Nanobody design against the sulfur carrier protein ThiS

ThiS, here from Alteromonadaceae, is a small protein that carries sulfur for thiamine biosynthesis.

Target sequence: MINIEFNGQAQSLDAELNIEQLLALHQQAPEGIAVVLNGNIVTRSEWASTKLADQAKVRVFRAIAGG

Starting nanobody: QVQLQESGGGLVQAGGSLRLSCAASGRIFGIDHMGWFRQAPGKEREFVAAIRWSDGSPNYADSVKGRFTISRDNAKNTVYLQMNSLKPEDTAVYYCAALYADSEDTLDLYWGQGTQVTVSS

Folding the sequences together gives this model.
Amino acid sequence: MINIEFNGQAQSLDAELNIEQLLALHQQAPEGIAVVLNGNIVTRSEWASTKLADQAKVRVFRAIAGG
Amino acid sequence: QVQLQESGGGLVQAGGSLRLSCAASGRIFGIDHMGWFRQAPGKEREFVAAIRWSDGSPNYADSVKGRFTISRDNAKNTVYLQMNSLKPEDTAVYYCAALYADSEDTLDLYWGQGTQVTVSS
Repeated sequence: MINIEFNGQAQSLDAELNIEQLLALHQQAPEGIAVVLNGNIVTRSEWASTKLADQAKVRVFRAIAGG
Repeated sequence: QVQLQESGGGLVQAGGSLRLSCAASGRIFGIDHMGWFRQAPGKEREFVAAIRWSDGSPNYADSVKGRFTISRDNAKNTVYLQMNSLKPEDTAVYYCAALYADSEDTLDLYWGQGTQVTVSS
């Protein structure tokens, strides 16, 4: 079990979750987003291979329609 | 409203160089990251390079490290991508991306219209 931040909110997770699984847990469609892990953008092709460590900080930026 | 003005794409032979630029306007504060993604036909859009605005730190995808250099003009909210030693696999539409944060839960992403980069063998 690890403790992370998702968009500034604390969350406890089972070990072995990756970014792709975290996004699915939060119902985040993969289109139109950018993911920042600990201050670095992680490309979509690496989400499934990027496991979350304890104290990870994940921020999801979502495209704004029309703006 | 944020608008991203991209330039610098084109056709180049393998081994050649191109320089892209992108200027953000309409929103002065809150840039978290600014940089570039690319998308080849039939593939997902992938990260290329970005600058973290808080400290100016560059961040690169492994596939471009050592060949591409990102830089910024902080006063103009502009990023530049110097692409050297170009390969046919770098062929893609390159999209400027600006990541804005007002708070931890107000996290906005803006895309440019894209500029085509074609690298011939």

Numbering is sequential along each chain. The site on ThiS centers on two strands, one bearing Ile33, Ala34 and Val36, the other running from Arg59 through Phe61 to Ala63. Around them lie Asn7, Ile64, the loop from Gly39 to Thr43, and Arg44 in a helix. All structures and outcomes here come from a prediction model, and real binding may differ.

The starting nanobody lays its third binding loop, CDR3, along the Arg59 strand, while CDR1, CDR2 and the framework meet the area around the target's Ile41. Substitutions always refer to the binder, and each design is made from the running best and compared with it.

The first design combines D32R in CDR1 with L109Y in CDR3, for a large predicted loss. The binder's Asp32 forms a salt bridge with the target's Arg59, while Leu109 rests against the target's Ile33 and Phe61 to Ala63. The variant has no reliable placement. Charge repulsion and a bulky ring are both plausible causes.

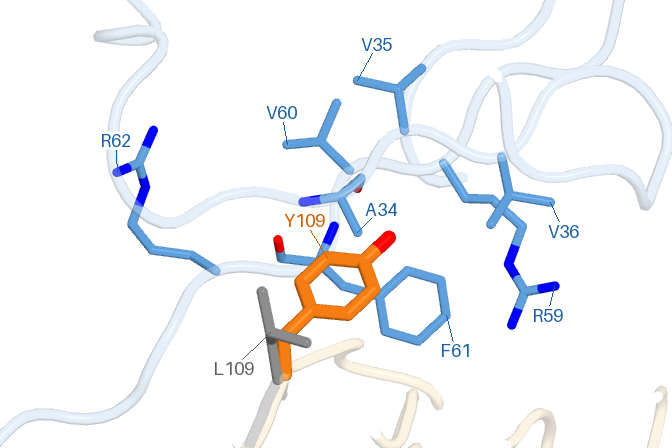
L109Y laid onto the earlier pose near the target's Ala34, Phe61 and Arg62, with the old side chain gray, the new one orange and target residues blue. Dashes in these pictures mark polar contacts in a single prediction; only those that persist from model to model count as bonds in the text.

H33V with E104S comes out far behind in the prediction. The binder's His33 lies against the target's Val36 and Ile41 and hydrogen bonds to the Gly39 backbone, while Glu104 touches the target's Gly8. No dependable complex emerges. Valine is shorter than histidine and its side chain cannot hydrogen bond, which may contribute.

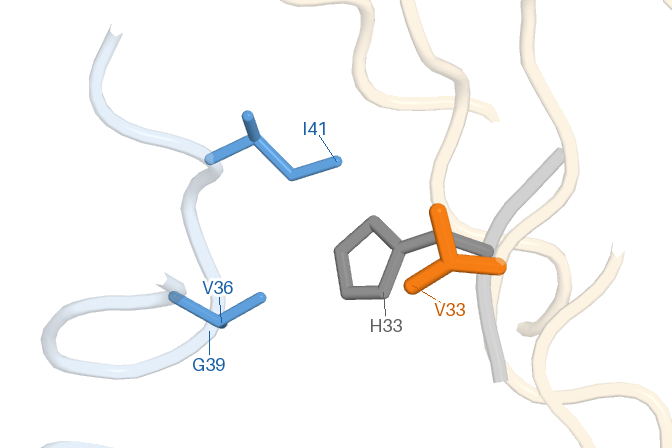
H33V beside the target's Val36, Gly39 and Ile41.

R52H and N59Q, both in CDR2, give a predicted gain. His52 gives up the hydrogen bond from arginine to the target's Gly39 backbone and makes no lasting contact. Gln59 keeps asparagine's contact with the target's Asn40 and adds Ile41, including a hydrogen bond to its backbone. The extra methylene plausibly supplies the reach, though either substitution could contribute. Both are carried forward in the new running best.

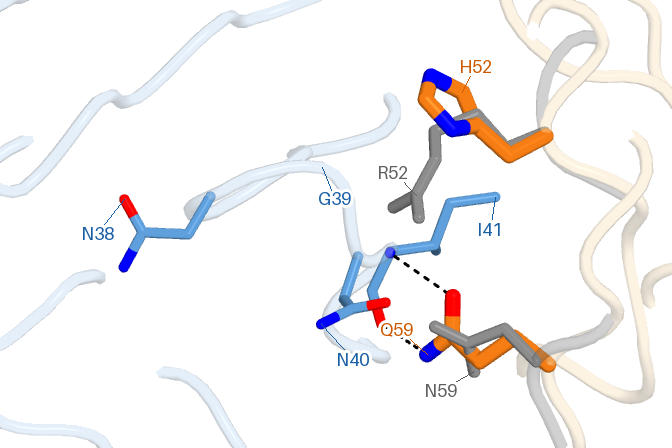
N59Q and R52H with the target's Gly39, Asn40 and Ile41.

With H33V and D108W, the nanobody is less likely to bind, by the model. Val33 only grazes the target's Ile41 and loses Val36 and Gly39, although the binder's His52 picks up a bond to Gly39. Trp108 touches just the target's Ile64, as aspartate does, so its large ring finds no new partner.

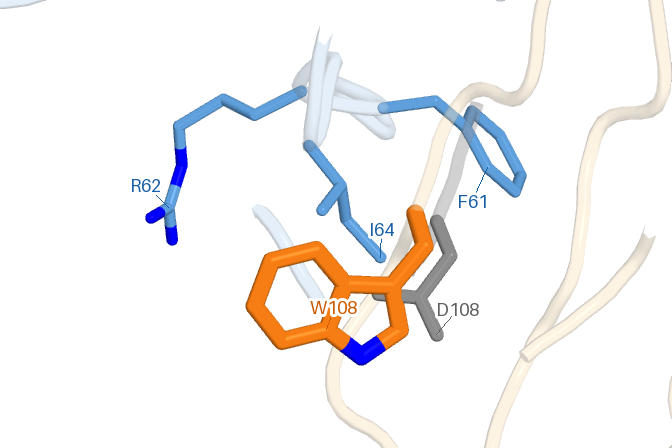
D108W near the target's Phe61, Arg62 and Ile64.

H33V paired with Y100A makes a much poorer predicted binder, which the model cannot place with confidence. Tyr100 only brushes the target's Phe61, but its ring may support CDR3. Valine at 33 has now lost with each different partner, casting suspicion on that position.

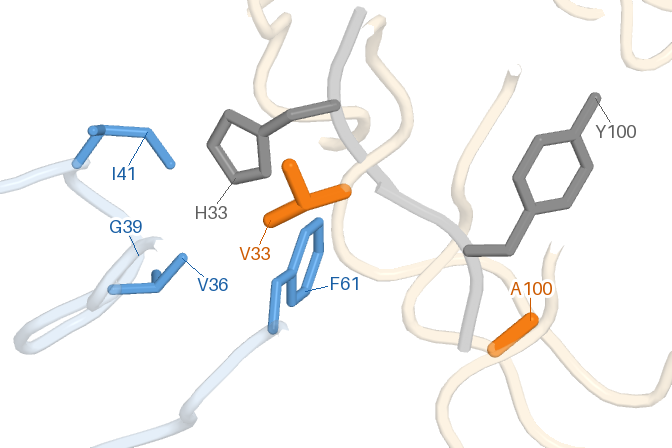
H33V and Y100A with the target's Val36, Gly39, Ile41 and Phe61.

A large predicted loss follows H33K and L109R, and the binding geometry is unresolved. Both put long, positive side chains where the originals lie against nonpolar target residues, Val36 and Ile41 for His33, Ile33 and Phe61 for Leu109. Burying charge there is probably costly.

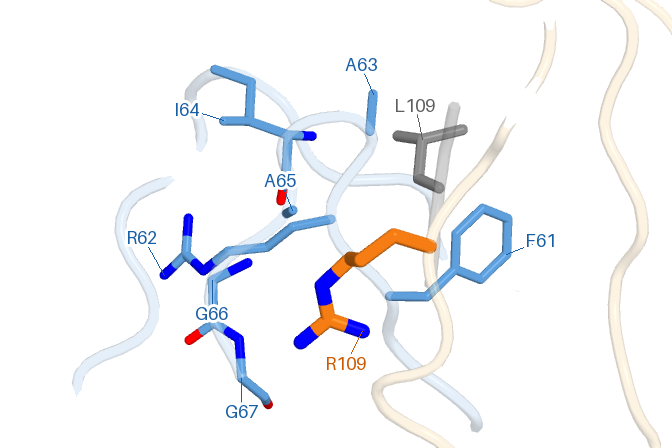
L109R along the target's Phe61 to Gly67.

D32E with L99M leaves the prediction about level, and the running best stands. Glu32 retains the salt bridge to the target's Arg59, and Met99 covers the target's Ala34, Ile41 and Phe61 as leucine does. Preserving charge and hydrophobicity seems sufficient. The binder's His33 loses its Val36 contact and Gly39 bond, so those alone cannot explain the losses seen when it is replaced.

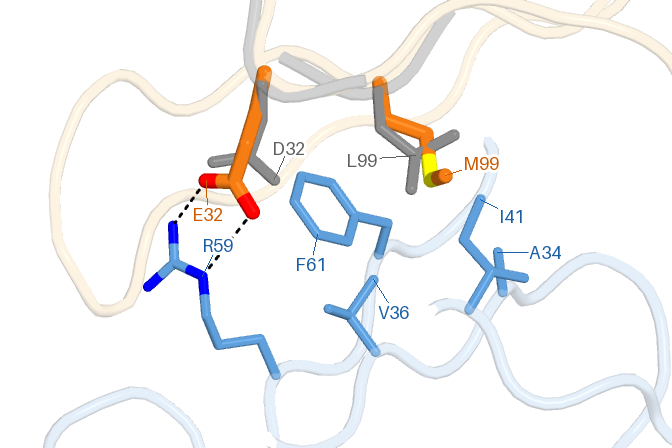
L99M and D32E with the target's Ala34, Ile41, Arg59 and Phe61.

H33D and D108N put the design far behind in the prediction, without a trustworthy pose. Asparagine is a modest change beside the target's Ile64, whereas Asp33 brings a short, charged group to where histidine meets the target's Ile41. Taken together, the variants at 33 suggest that the ring's size and shape matter.

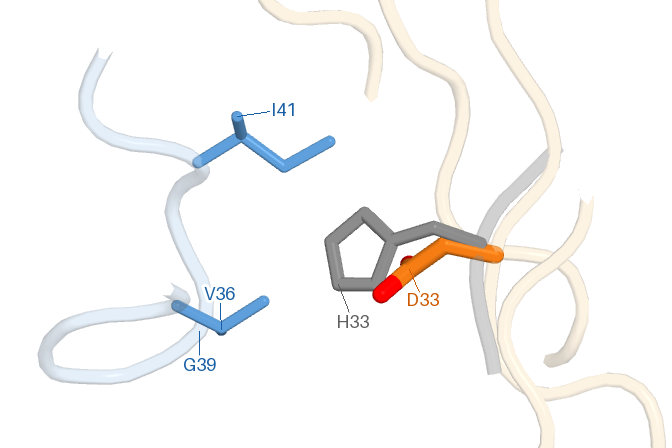
H33D laid onto the earlier pose beside the target's Val36, Gly39 and Ile41.

Combining D32E with L109Y makes binding much less likely, by the model. Glu32 keeps its salt bridge but leaves the target's Phe61. Tyr109 retains the backbone hydrogen bonds to the target's Arg62 and Ile64, yet trades packing against Ile33 and Arg62 for Ala34. The framework's Phe47 also loses its backbone bond to the target's Thr43. Since D32E was tolerated alongside L99M, tyrosine is the likelier cause.

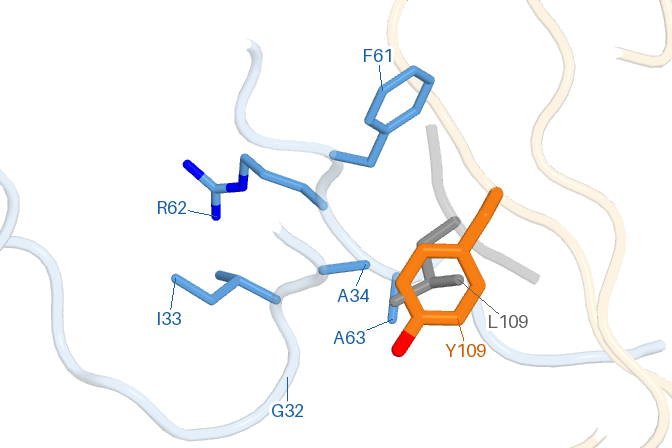
L109Y among the target's Ile33, Ala34, Phe61 and Ala63.

L107K with D108V brings no clear predicted change and is not kept. Lys107 preserves leucine's contacts with the target's Asn7, Arg59, Val60 and Phe61, and the backbone bond to Arg62. Its hydrocarbon stem apparently stands in for leucine, despite the like charge of Arg59 nearby. Val108 still touches the target's Ile64.

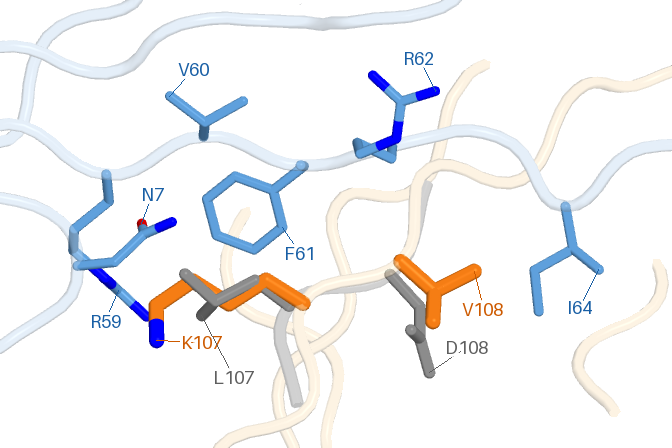
L107K and D108V with the target's Asn7, Arg59 to Arg62 and Ile64.

The prediction is again essentially unchanged for E104N and D108E, so neither is adopted. Asn104 loses a glancing contact with the target's Asn7, and Glu108 meets Ile64 as aspartate does. Both positions appear peripheral.

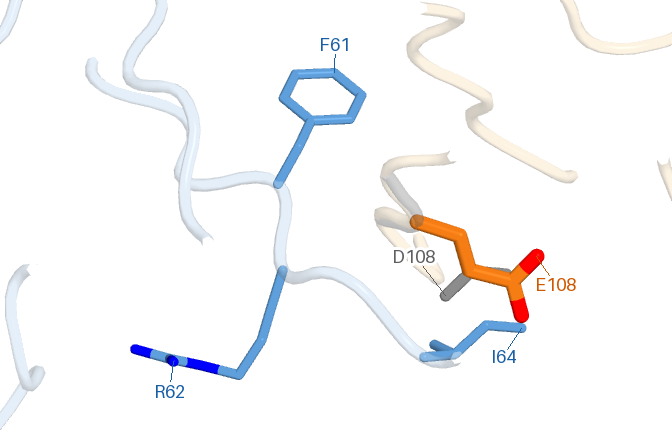
D108E near the target's Phe61, Arg62 and Ile64.

D32E together with L109F is a much poorer predicted binder. Glu32 again holds the target's Arg59 and leaves Phe61. Phe109 keeps all of leucine's contacts and adds the target's Ala34, so the contacts do not readily explain the loss. A rigid ring may fit less comfortably than leucine, and touching more residues need not mean fitting better.

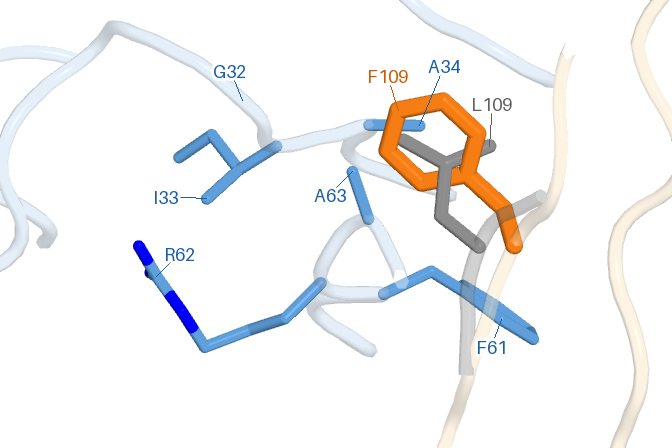
L109F among the target's Ile33, Ala34 and Phe61 to Ala63.

For D32S and L109P the predicted loss is large, and the model settles on no convincing complex. Serine cannot form the salt bridge to the target's Arg59. Proline lacks a backbone NH, so it cannot reproduce leucine's strand-like pairing with the target's Arg62 and Ile64. Either could be damaging.

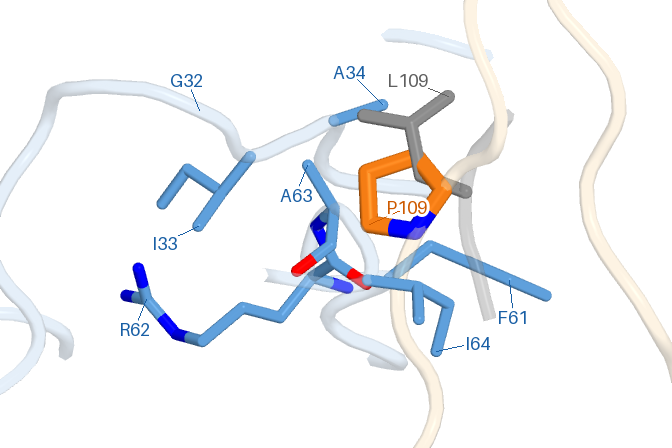
L109P laid onto the earlier pose near the target's Ile33 and Phe61 to Ile64.

L107F with L109W falls far behind in the prediction. Phe107 loses the target's Val60, while Trp109 spreads onto Gly32 and Ala34 and stops packing against Arg62. In the framework, Glu44 loses its salt bridge to the target's Arg44, and Phe47 its bond to Thr43. Extra bulk in CDR3 may shift the whole nanobody.

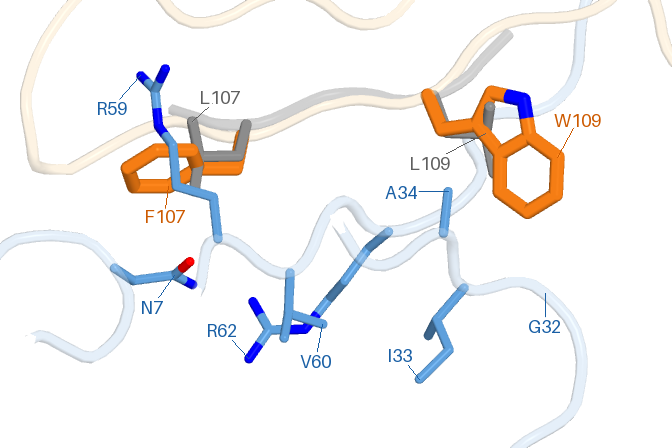
L109W and L107F with the target's Asn7, Gly32 to Ala34, Val60 and Arg62.

L107F with L109F also comes out behind in the prediction, though less severely. The same framework contacts and the target's Val60 are lost, but Phe109 keeps its packing against the target's Arg62. This design differs from the previous one only at 109, so here the model tolerates phenylalanine better than the larger tryptophan.

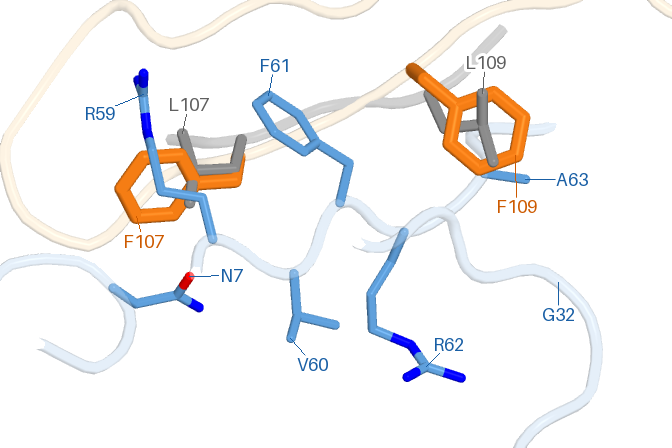
L109F and L107F with the target's Asn7, Gly32 and Arg59 to Ala63.

A101P and D105G leave the nanobody far less likely to bind, by the model, and its position is uncertain. Ala101 touches the target's Phe61, while Asp105 has no consistent partner. Proline restricts a backbone and glycine loosens it, so a changed CDR3 shape is a reasonable guess.

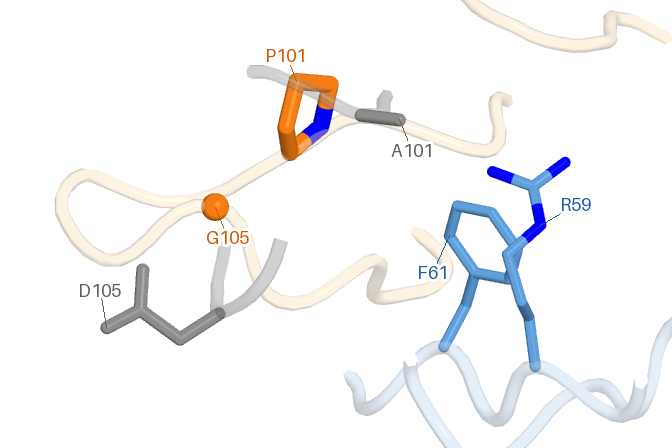
A101P and D105G laid onto the earlier pose near the target's Arg59 and Phe61.

L99F with L107E produces a large predicted loss. Phe99 meets the same target residues as leucine, and Glu107 gains a salt bridge to the target's Arg59 but loses Val60. The binder's Leu109 slips off the target's Ile33, and Phe47 loses its Thr43 bond. The new charge pair apparently does not make up for disturbed packing, whichever substitution causes it.

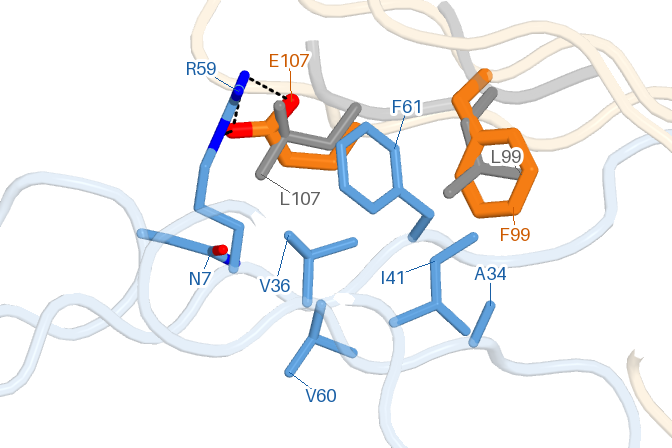
L107E and L99F with the target's Ala34, Ile41 and Arg59 to Phe61.

The pair L107V and L109R is a far poorer predicted binder, with no well-defined pose. Valine shortens the side chain lying along the target's Arg59 to Phe61, and arginine again brings charge to the nonpolar seat of Leu109.

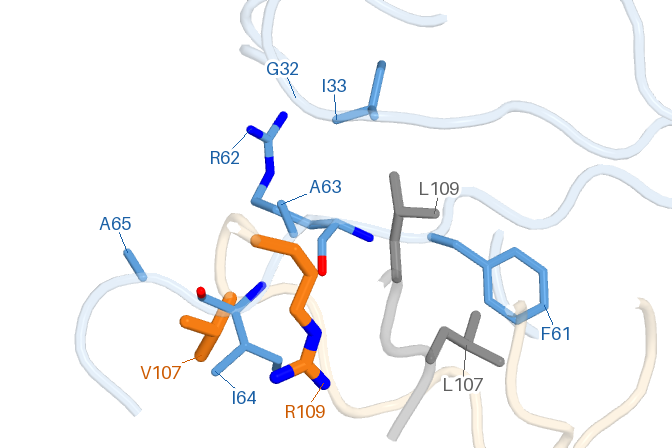
L109R and L107V laid onto the earlier pose near the target's Ile33 and Phe61 to Ala65.

A101Q with L107R comes out ahead in the prediction. Gln101 keeps alanine's contact with the target's Phe61 and adds a hydrogen bond to Arg59. Arg107 preserves leucine's packing and backbone bond while adding a hydrogen bond to the target's Asn7. Both seem to keep nonpolar contact through their stems while their tips reach polar partners, although the credit cannot be divided. Both substitutions are kept.

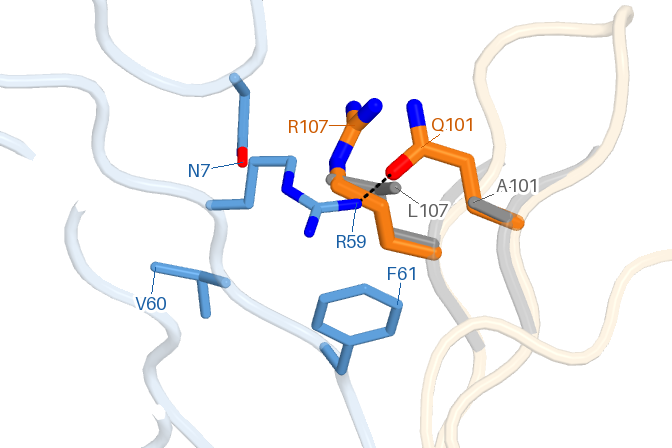
L107R and A101Q with the target's Asn7, Arg59, Val60 and Phe61.

This design, carrying R52H, N59Q, A101Q and L107R, is the best overall. It is a far better predicted binder than the start, with a confidently modelled interface.

Final sequence: QVQLQESGGGLVQAGGSLRLSCAASGRIFGIDHMGWFRQAPGKEREFVAAIHWSDGSPQYADSVKGRFTISRDNAKNTVYLQMNSLKPEDTAVYYCAALYQDSEDTRDLYWGQGTQVTVSS

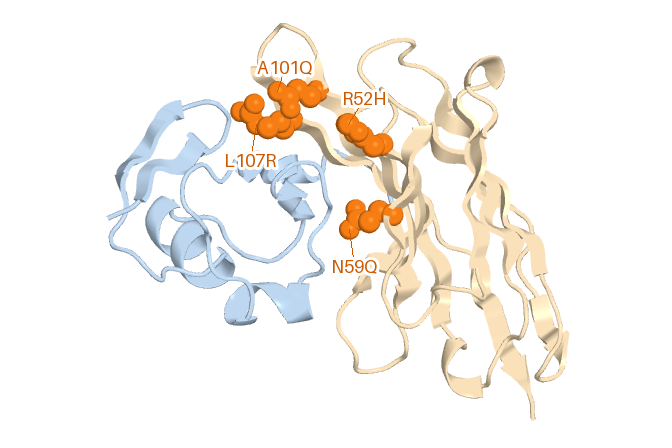
The final complex, with the target pale blue, the binder pale orange and side chains that differ from the start as orange spheres.

The predictions favor a CDR3 that pairs its backbone, at 107 and 109, with the target's Arg62 and Ile64, and covers the hydrophobic surface around Phe61. They favor leucine at binder position 109, leucine or methionine at 99, histidine at 33 against the target's Ile41, and an acid at 32 facing the target's Arg59. The framework's Glu44 and Phe47, never varied, complete the interface at the target's Arg44, Ile41 and Thr43.

Around that core, the model favors long side chains with hydrogen-bonding tips: glutamine at binder positions 59 and 101, and arginine at 107, where lysine is also tolerated. Positions 104 and 108 seem more permissive. Because substitutions came in pairs, these preferences are inferences. The predictions argue against replacing His33 or Leu109, removing the acid at 32, adding aromatic bulk at 99 or 107, placing valine or glutamate at 107, and introducing proline into CDR3.